The target is a helix-turn-helix domain-containing protein from Streptomyces.

Target sequence: MSIRLRTDAFRELAQTHGHLTMQQQATAAGLGIGTISRLRSGEPAGQRAVAALLTVYGVEFDDLFQVTATVPAPRKPVAV

Starting nanobody binder, numbered sequentially: DVQLQASGGGSVQAGGSLRLSCVASQNISSFVVLGWYRQVPGSQRERVALILESTTIYAGSVEGRFTISRDNAKNSIYLQMNNLKPEDSAVYYCRARDLRVYWGQGTQVTVSS

All structures and binding outcomes here come from prediction rather than measurement.

The binder's L52 rests on target Q47 and V50, I57 on A51 and L54, and L99 on M1 and V67 through A69. Against the baseline, the best design so far, does L52→F, I57→W and L99→N give a stronger binder, a weaker binder or no change?

Prediction: A much weaker binder, with no reliable pose. The aromatics may crowd the target's helix, or asparagine may suit a nonpolar patch poorly.

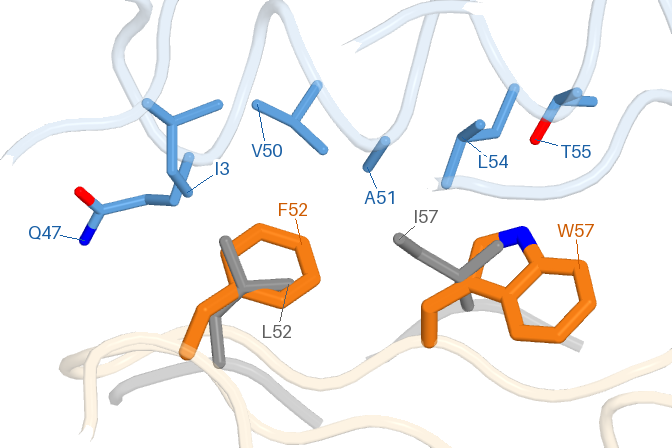
L52→F and I57→W near target Q47, V50, A51 and L54, with old side chains gray, new ones orange and target residues blue. The close-ups each come from a single predicted structure, whose polar contacts are dashed; the text goes by what most predictions agree on, which may be fewer bonds.

Binder E53 hydrogen-bonds to target Q47. If you tried E53→A, what would you anticipate?

Prediction: A decline, and an uncertain pose. Alanine lacks a polar side chain, which may matter here.

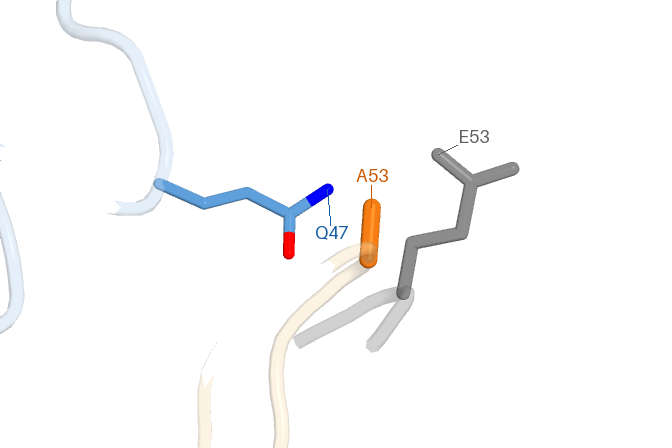
E53→A near target Q47, overlaid on the baseline's pose.

Binder R97 forms a salt bridge with target D62, touches V67 and sits near the like-charged R6. Suppose R97→K were introduced: what would happen to binding?

Prediction: It would probably weaken. No dependable pose emerges, suggesting that positive charge alone is insufficient.

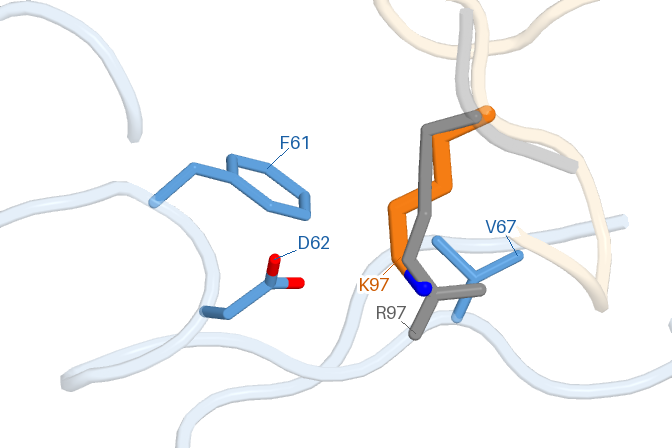
R97→K near target F61, D62 and V67.

Binder S30 grazes target M1, while S54 and T55 hydrogen-bond to Q47 through their backbones, T55 also through its side chain. Is a variant with S30→D, S54→T and T55→V stronger, weaker or unchanged?

Prediction: Stronger, and it becomes the baseline. The backbone bonds persist, T54 adds a side-chain bond to Q47, and V55 packs against it, though E53's bond lapses. D30 still only grazes M1. The rearrangement around Q47 may help, but no edit is isolated.

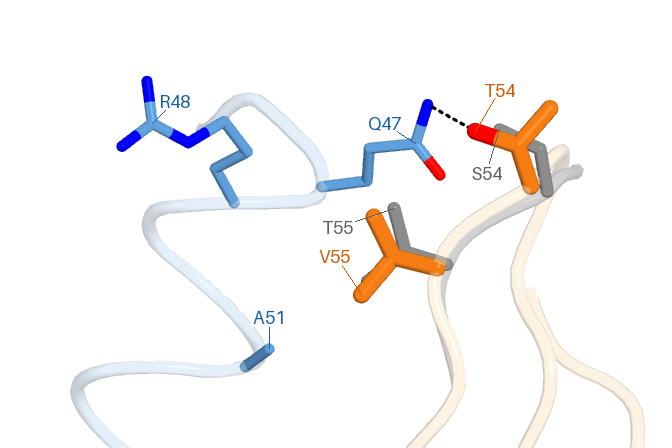
S54→T and T55→V near target Q47, R48 and A51.

Binder V101, in CDR3, brushes target D62. What would you expect from V101→S?

Prediction: Essentially no change, so the baseline stays. Serine makes no lasting contact, while binder Y37 settles against target E60.

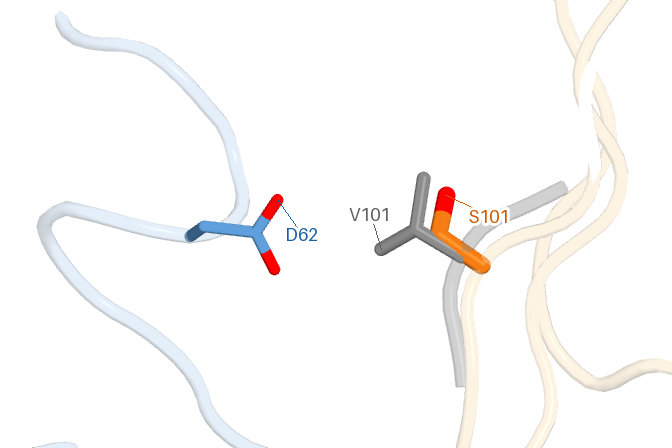
V101→S near target D62.

Binder V33, in CDR1, lies against target F61. How would binding respond to V33→A?

Prediction: It would probably weaken. Alanine loses the contact, presumably being too short to reach the ring.

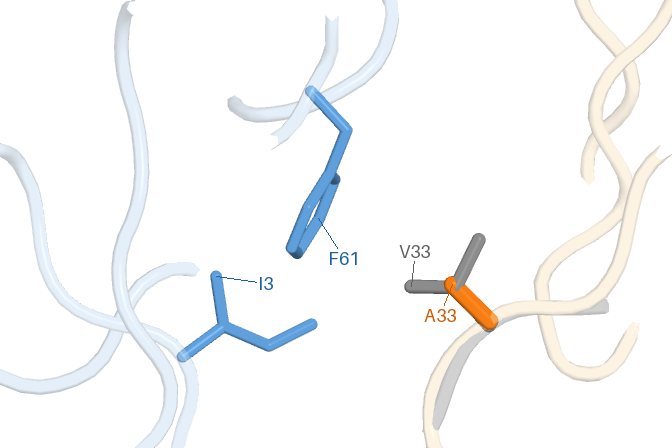
V33→A near target I3 and F61.

Binder I28 and R100 have no steady target contact, whereas V33 meets target F61. Is a variant with I28→L, V33→A and R100→N stronger, weaker or unchanged?

Prediction: Weaker. None of the new residues holds a contact, and losing the F61 packing could again be enough.

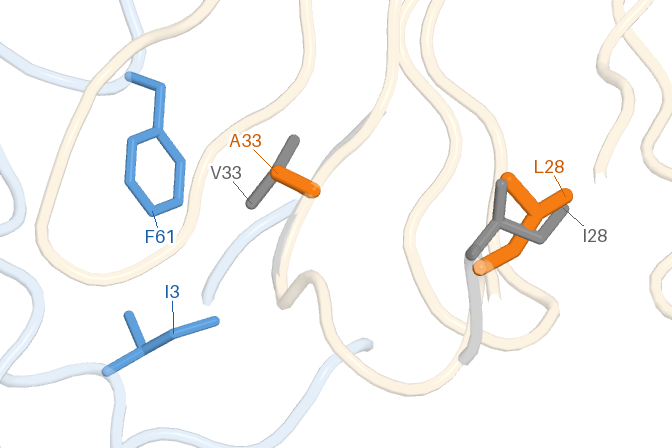
V33→A and I28→L, with target I3 and F61.

Binder L50 skims target L54 and F61, R97 pairs with D62, and L99 covers M1, V67 and T68. If you tried L50→Y, R97→I and L99→Y, what would follow?

Prediction: A decline. Y50 packs on L54 and F61 and hydrogen-bonds to E60 and the F61 backbone. I97 meets F61, and Y99 trades V67 for A69. The gains may not offset losing the salt bridge and binder R47's bond to the target V59 backbone.

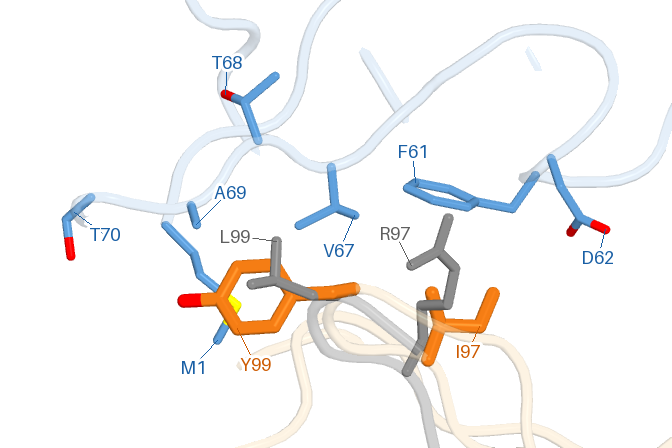
L99→Y and R97→I near target M1, F61, D62 and V67 through T70.

Binder R95 also forms a salt bridge with target D62. Suppose R95→H were introduced: what then?

Prediction: Probably little change, and the baseline stays. Histidine makes no steady contact, but binder R97 gains F61 and no longer sits near target R6, perhaps compensating.

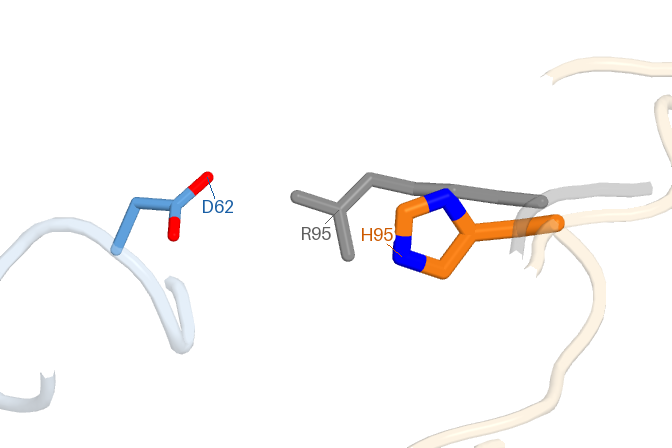
R95→H near target D62.

Binder L50 lightly meets target L54 and F61, R95 pairs with D62, and L99 covers M1, V67 and T68. Do L50→I, R95→A and L99→M strengthen binding, weaken it or leave it unchanged?

Prediction: No change, so none is kept. I50 only grazes L54, and M99 extends to A69. The R95 bridge and binder R47's bond to V59 disappear, so both seem dispensable here.

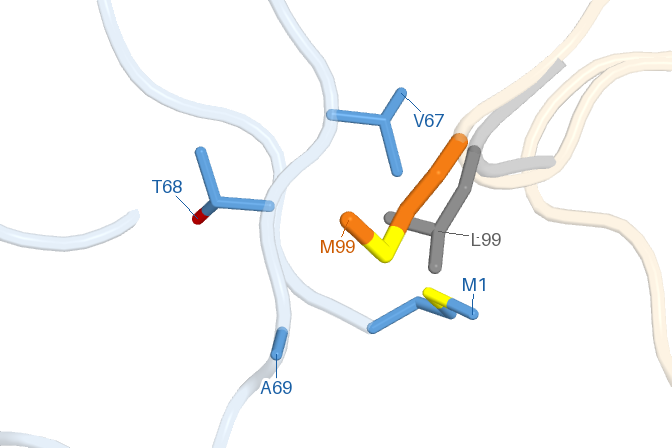
L99→M near target M1, V67, T68 and A69.

Binder V33 contacts target F61, R97 engages D62 and V67, and L99 covers M1, V67 and T68. What would you anticipate from V33→K, R97→P and L99→I?

Prediction: A steep decline, without a trustworthy pose. Lysine puts charge beside a nonpolar ring and proline constrains CDR3; either could contribute.

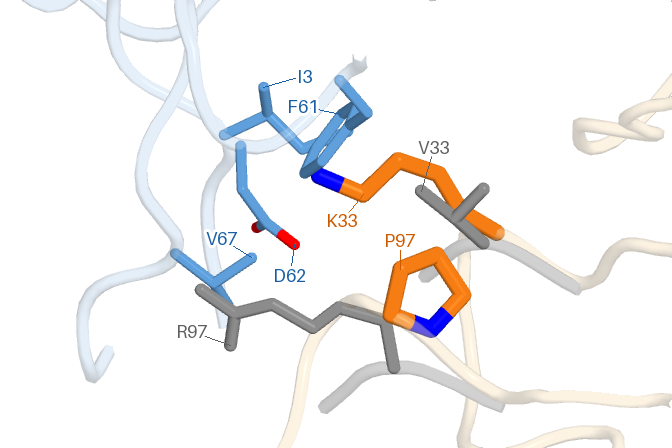
V33→K and R97→P near target I3, F61, D62 and V67, overlaid on the baseline's pose.

Binder T54 hydrogen-bonds to target Q47 through backbone and side chain. What would T54→Y do to binding?

Prediction: Probably very little, so T54 stays. Tyrosine keeps the backbone bond and packs on Q47, perhaps offsetting the lost side-chain bond and binder L52's lost contact with V50.

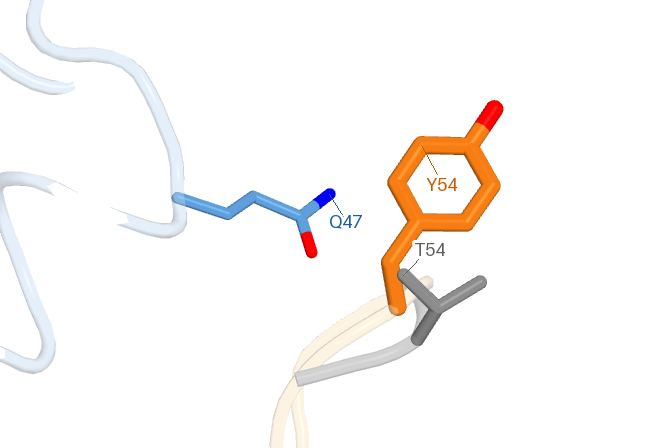
T54→Y near target Q47.

Binder L99 lies across target M1, V67 and T68. Is L99→M alone stronger, weaker or unchanged?

Prediction: Unchanged, and leucine stays. Methionine exchanges V67 for A69, apparently supplying comparable nonpolar cover.

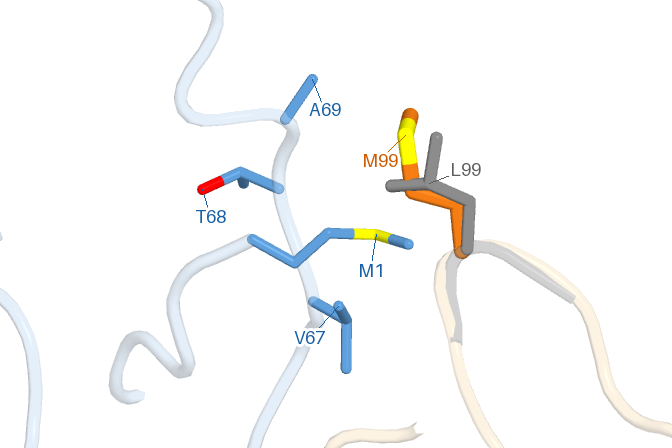
L99→M near target M1, V67, T68 and A69.

Binder I28 and T56 lack steady contacts, while R97 engages target D62 and V67 close to R6. If you tried I28→L, T56→A and R97→W, what would you expect?

Prediction: An improvement, giving a new baseline. W97 packs on F61 and hydrogen-bonds to D62, with no charge to repel R6. Binder Y37 and I57 gain packing on target E60 and L54. L28 and A56 make no steady contact, so tryptophan is the likeliest contributor, though it is not tested alone.

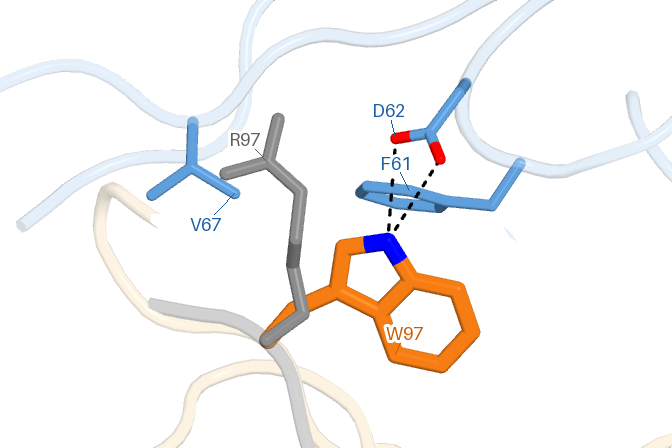
R97→W near target F61, D62 and V67.

Binder L99 still covers target M1, V67 and T68. Suppose L99→D were introduced: how would binding fare?

Prediction: It would probably weaken. Aspartate retains only M1, likely because a short, charged side chain suits this nonpolar surface poorly.

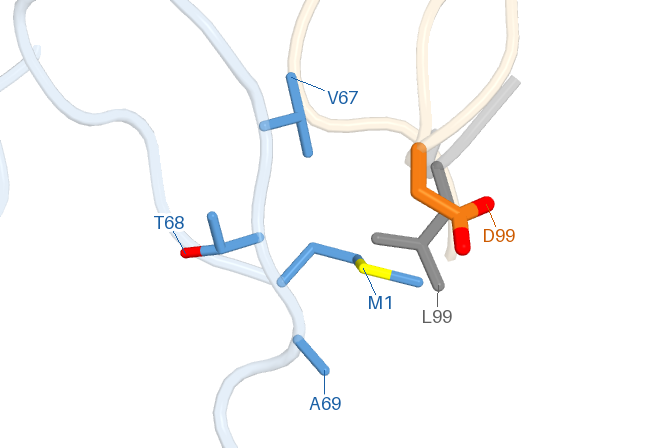
L99→D near target M1, V67, T68 and A69.

Binder V101 continues to brush target D62. On this baseline, is V101→S stronger, weaker or unchanged?

Prediction: Stronger, and it joins the baseline. Serine again has no steady contact, so the contacts explain neither the gain nor why this edit was neutral earlier.

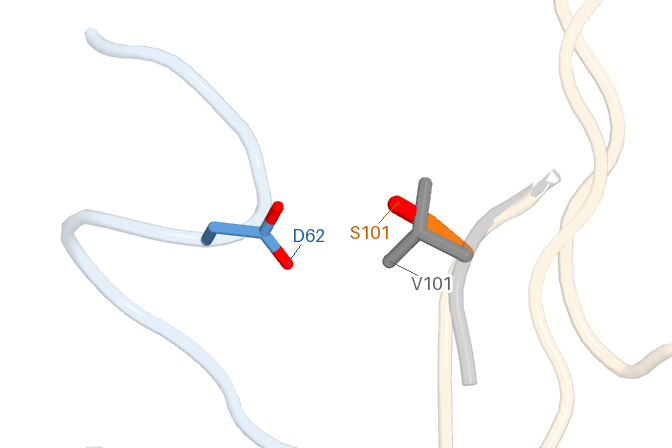
V101→S near target D62.

Binder I57 rests on target A51 and L54, R95 pairs with D62, and W97 engages F61 and D62. What would you anticipate from I57→Y, R95→N and W97→F?

Prediction: A large decline, with no credible pose. Tyrosine may crowd the helix, and the other edits remove the bonds to D62; their shares cannot be separated.

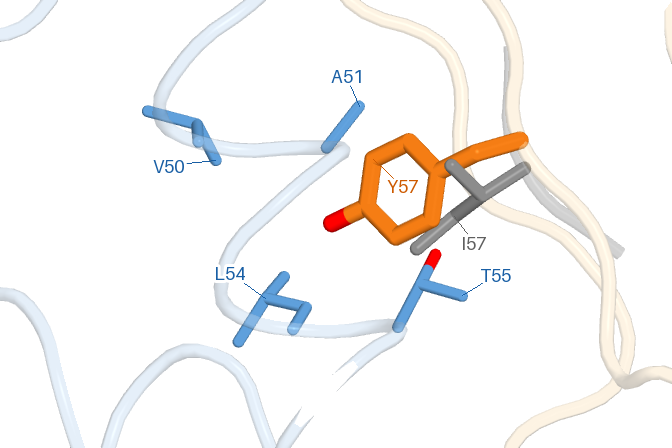
I57→Y near target V50, A51, L54 and T55.

Binder V33 still packs against target F61. Suppose V33→A were introduced now: what would happen?

Prediction: Probably little change, and valine stays. Alanine only skims F61. This edit hurt earlier, but W97 now also covers the ring and may make valine less necessary.

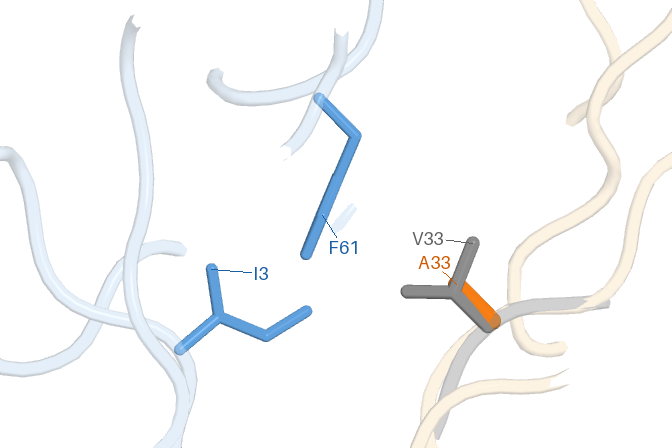
V33→A near target I3 and F61.

Binder V32 touches target I3 and V67, L52 meets Q47 and V50, and L99 spans M1 and V67 through A69. Do V32→N, L52→V and L99→I give a stronger binder, a weaker one or no change?

Prediction: A weaker binder. N32 keeps valine's contacts and adds M1, bonding to its backbone, and V52 retains leucine's partners. However, I99 reaches only M1, and binder E53 loses a backbone bond to Q47. Either loss could be responsible.

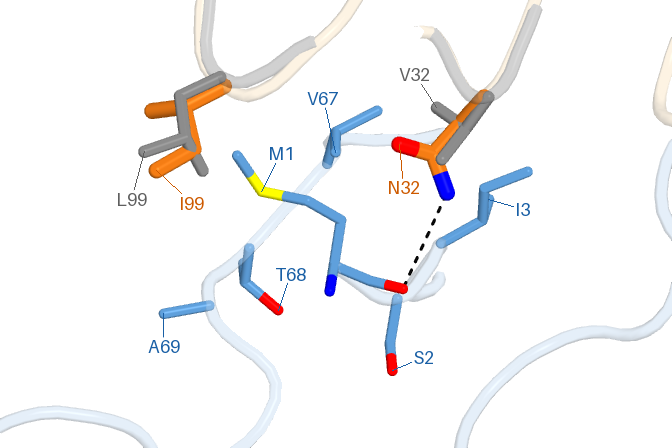
L99→I and V32→N near target M1, I3, V67, T68 and A69.

The best design carries I28→L, S30→D, S54→T, T55→V, T56→A, R97→W and V101→S. It is predicted to bind far better than the starting nanobody, with a confidently modelled interface.

Final sequence: DVQLQASGGGSVQAGGSLRLSCVASQNLSDFVVLGWYRQVPGSQRERVALILETVAIYAGSVEGRFTISRDNAKNSIYLQMNNLKPEDSAVYYCRAWDLRSYWGQGTQVTVSS

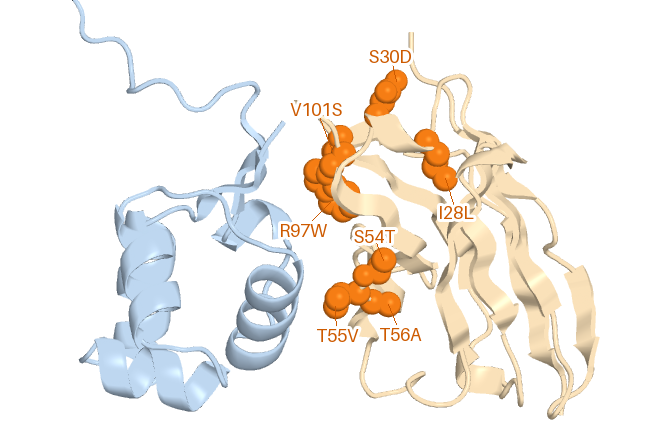
The final complex, with the target pale blue, the binder pale orange and changed side chains as orange spheres.

On the target's helix, the predictions favor CDR2 backbone hydrogen bonds to Q47 from binder positions 53 to 55, with aliphatic L52 and I57 covering V50, A51 and L54. Alanine at 53 fares worse, and aromatics at 52 or 57 appear only in much poorer combined variants.

Around target F61 and D62, they favor tryptophan at binder 97, offering both packing and a hydrogen bond, supported by valine at 33; lysine at 97 does worse than arginine. Framework Y37 and R47 bond to target E60 and the V59 backbone, while R95's salt bridge appears replaceable, at least alongside R97. Serine at 101 is favored in the later design for unclear reasons.

For target M1, I3 and V67 through A69, the predictions favor nonpolar cover from binder V32 and a leucine or methionine at 99. Avoid aspartate at 99, and be wary of any edit that shrinks this cover.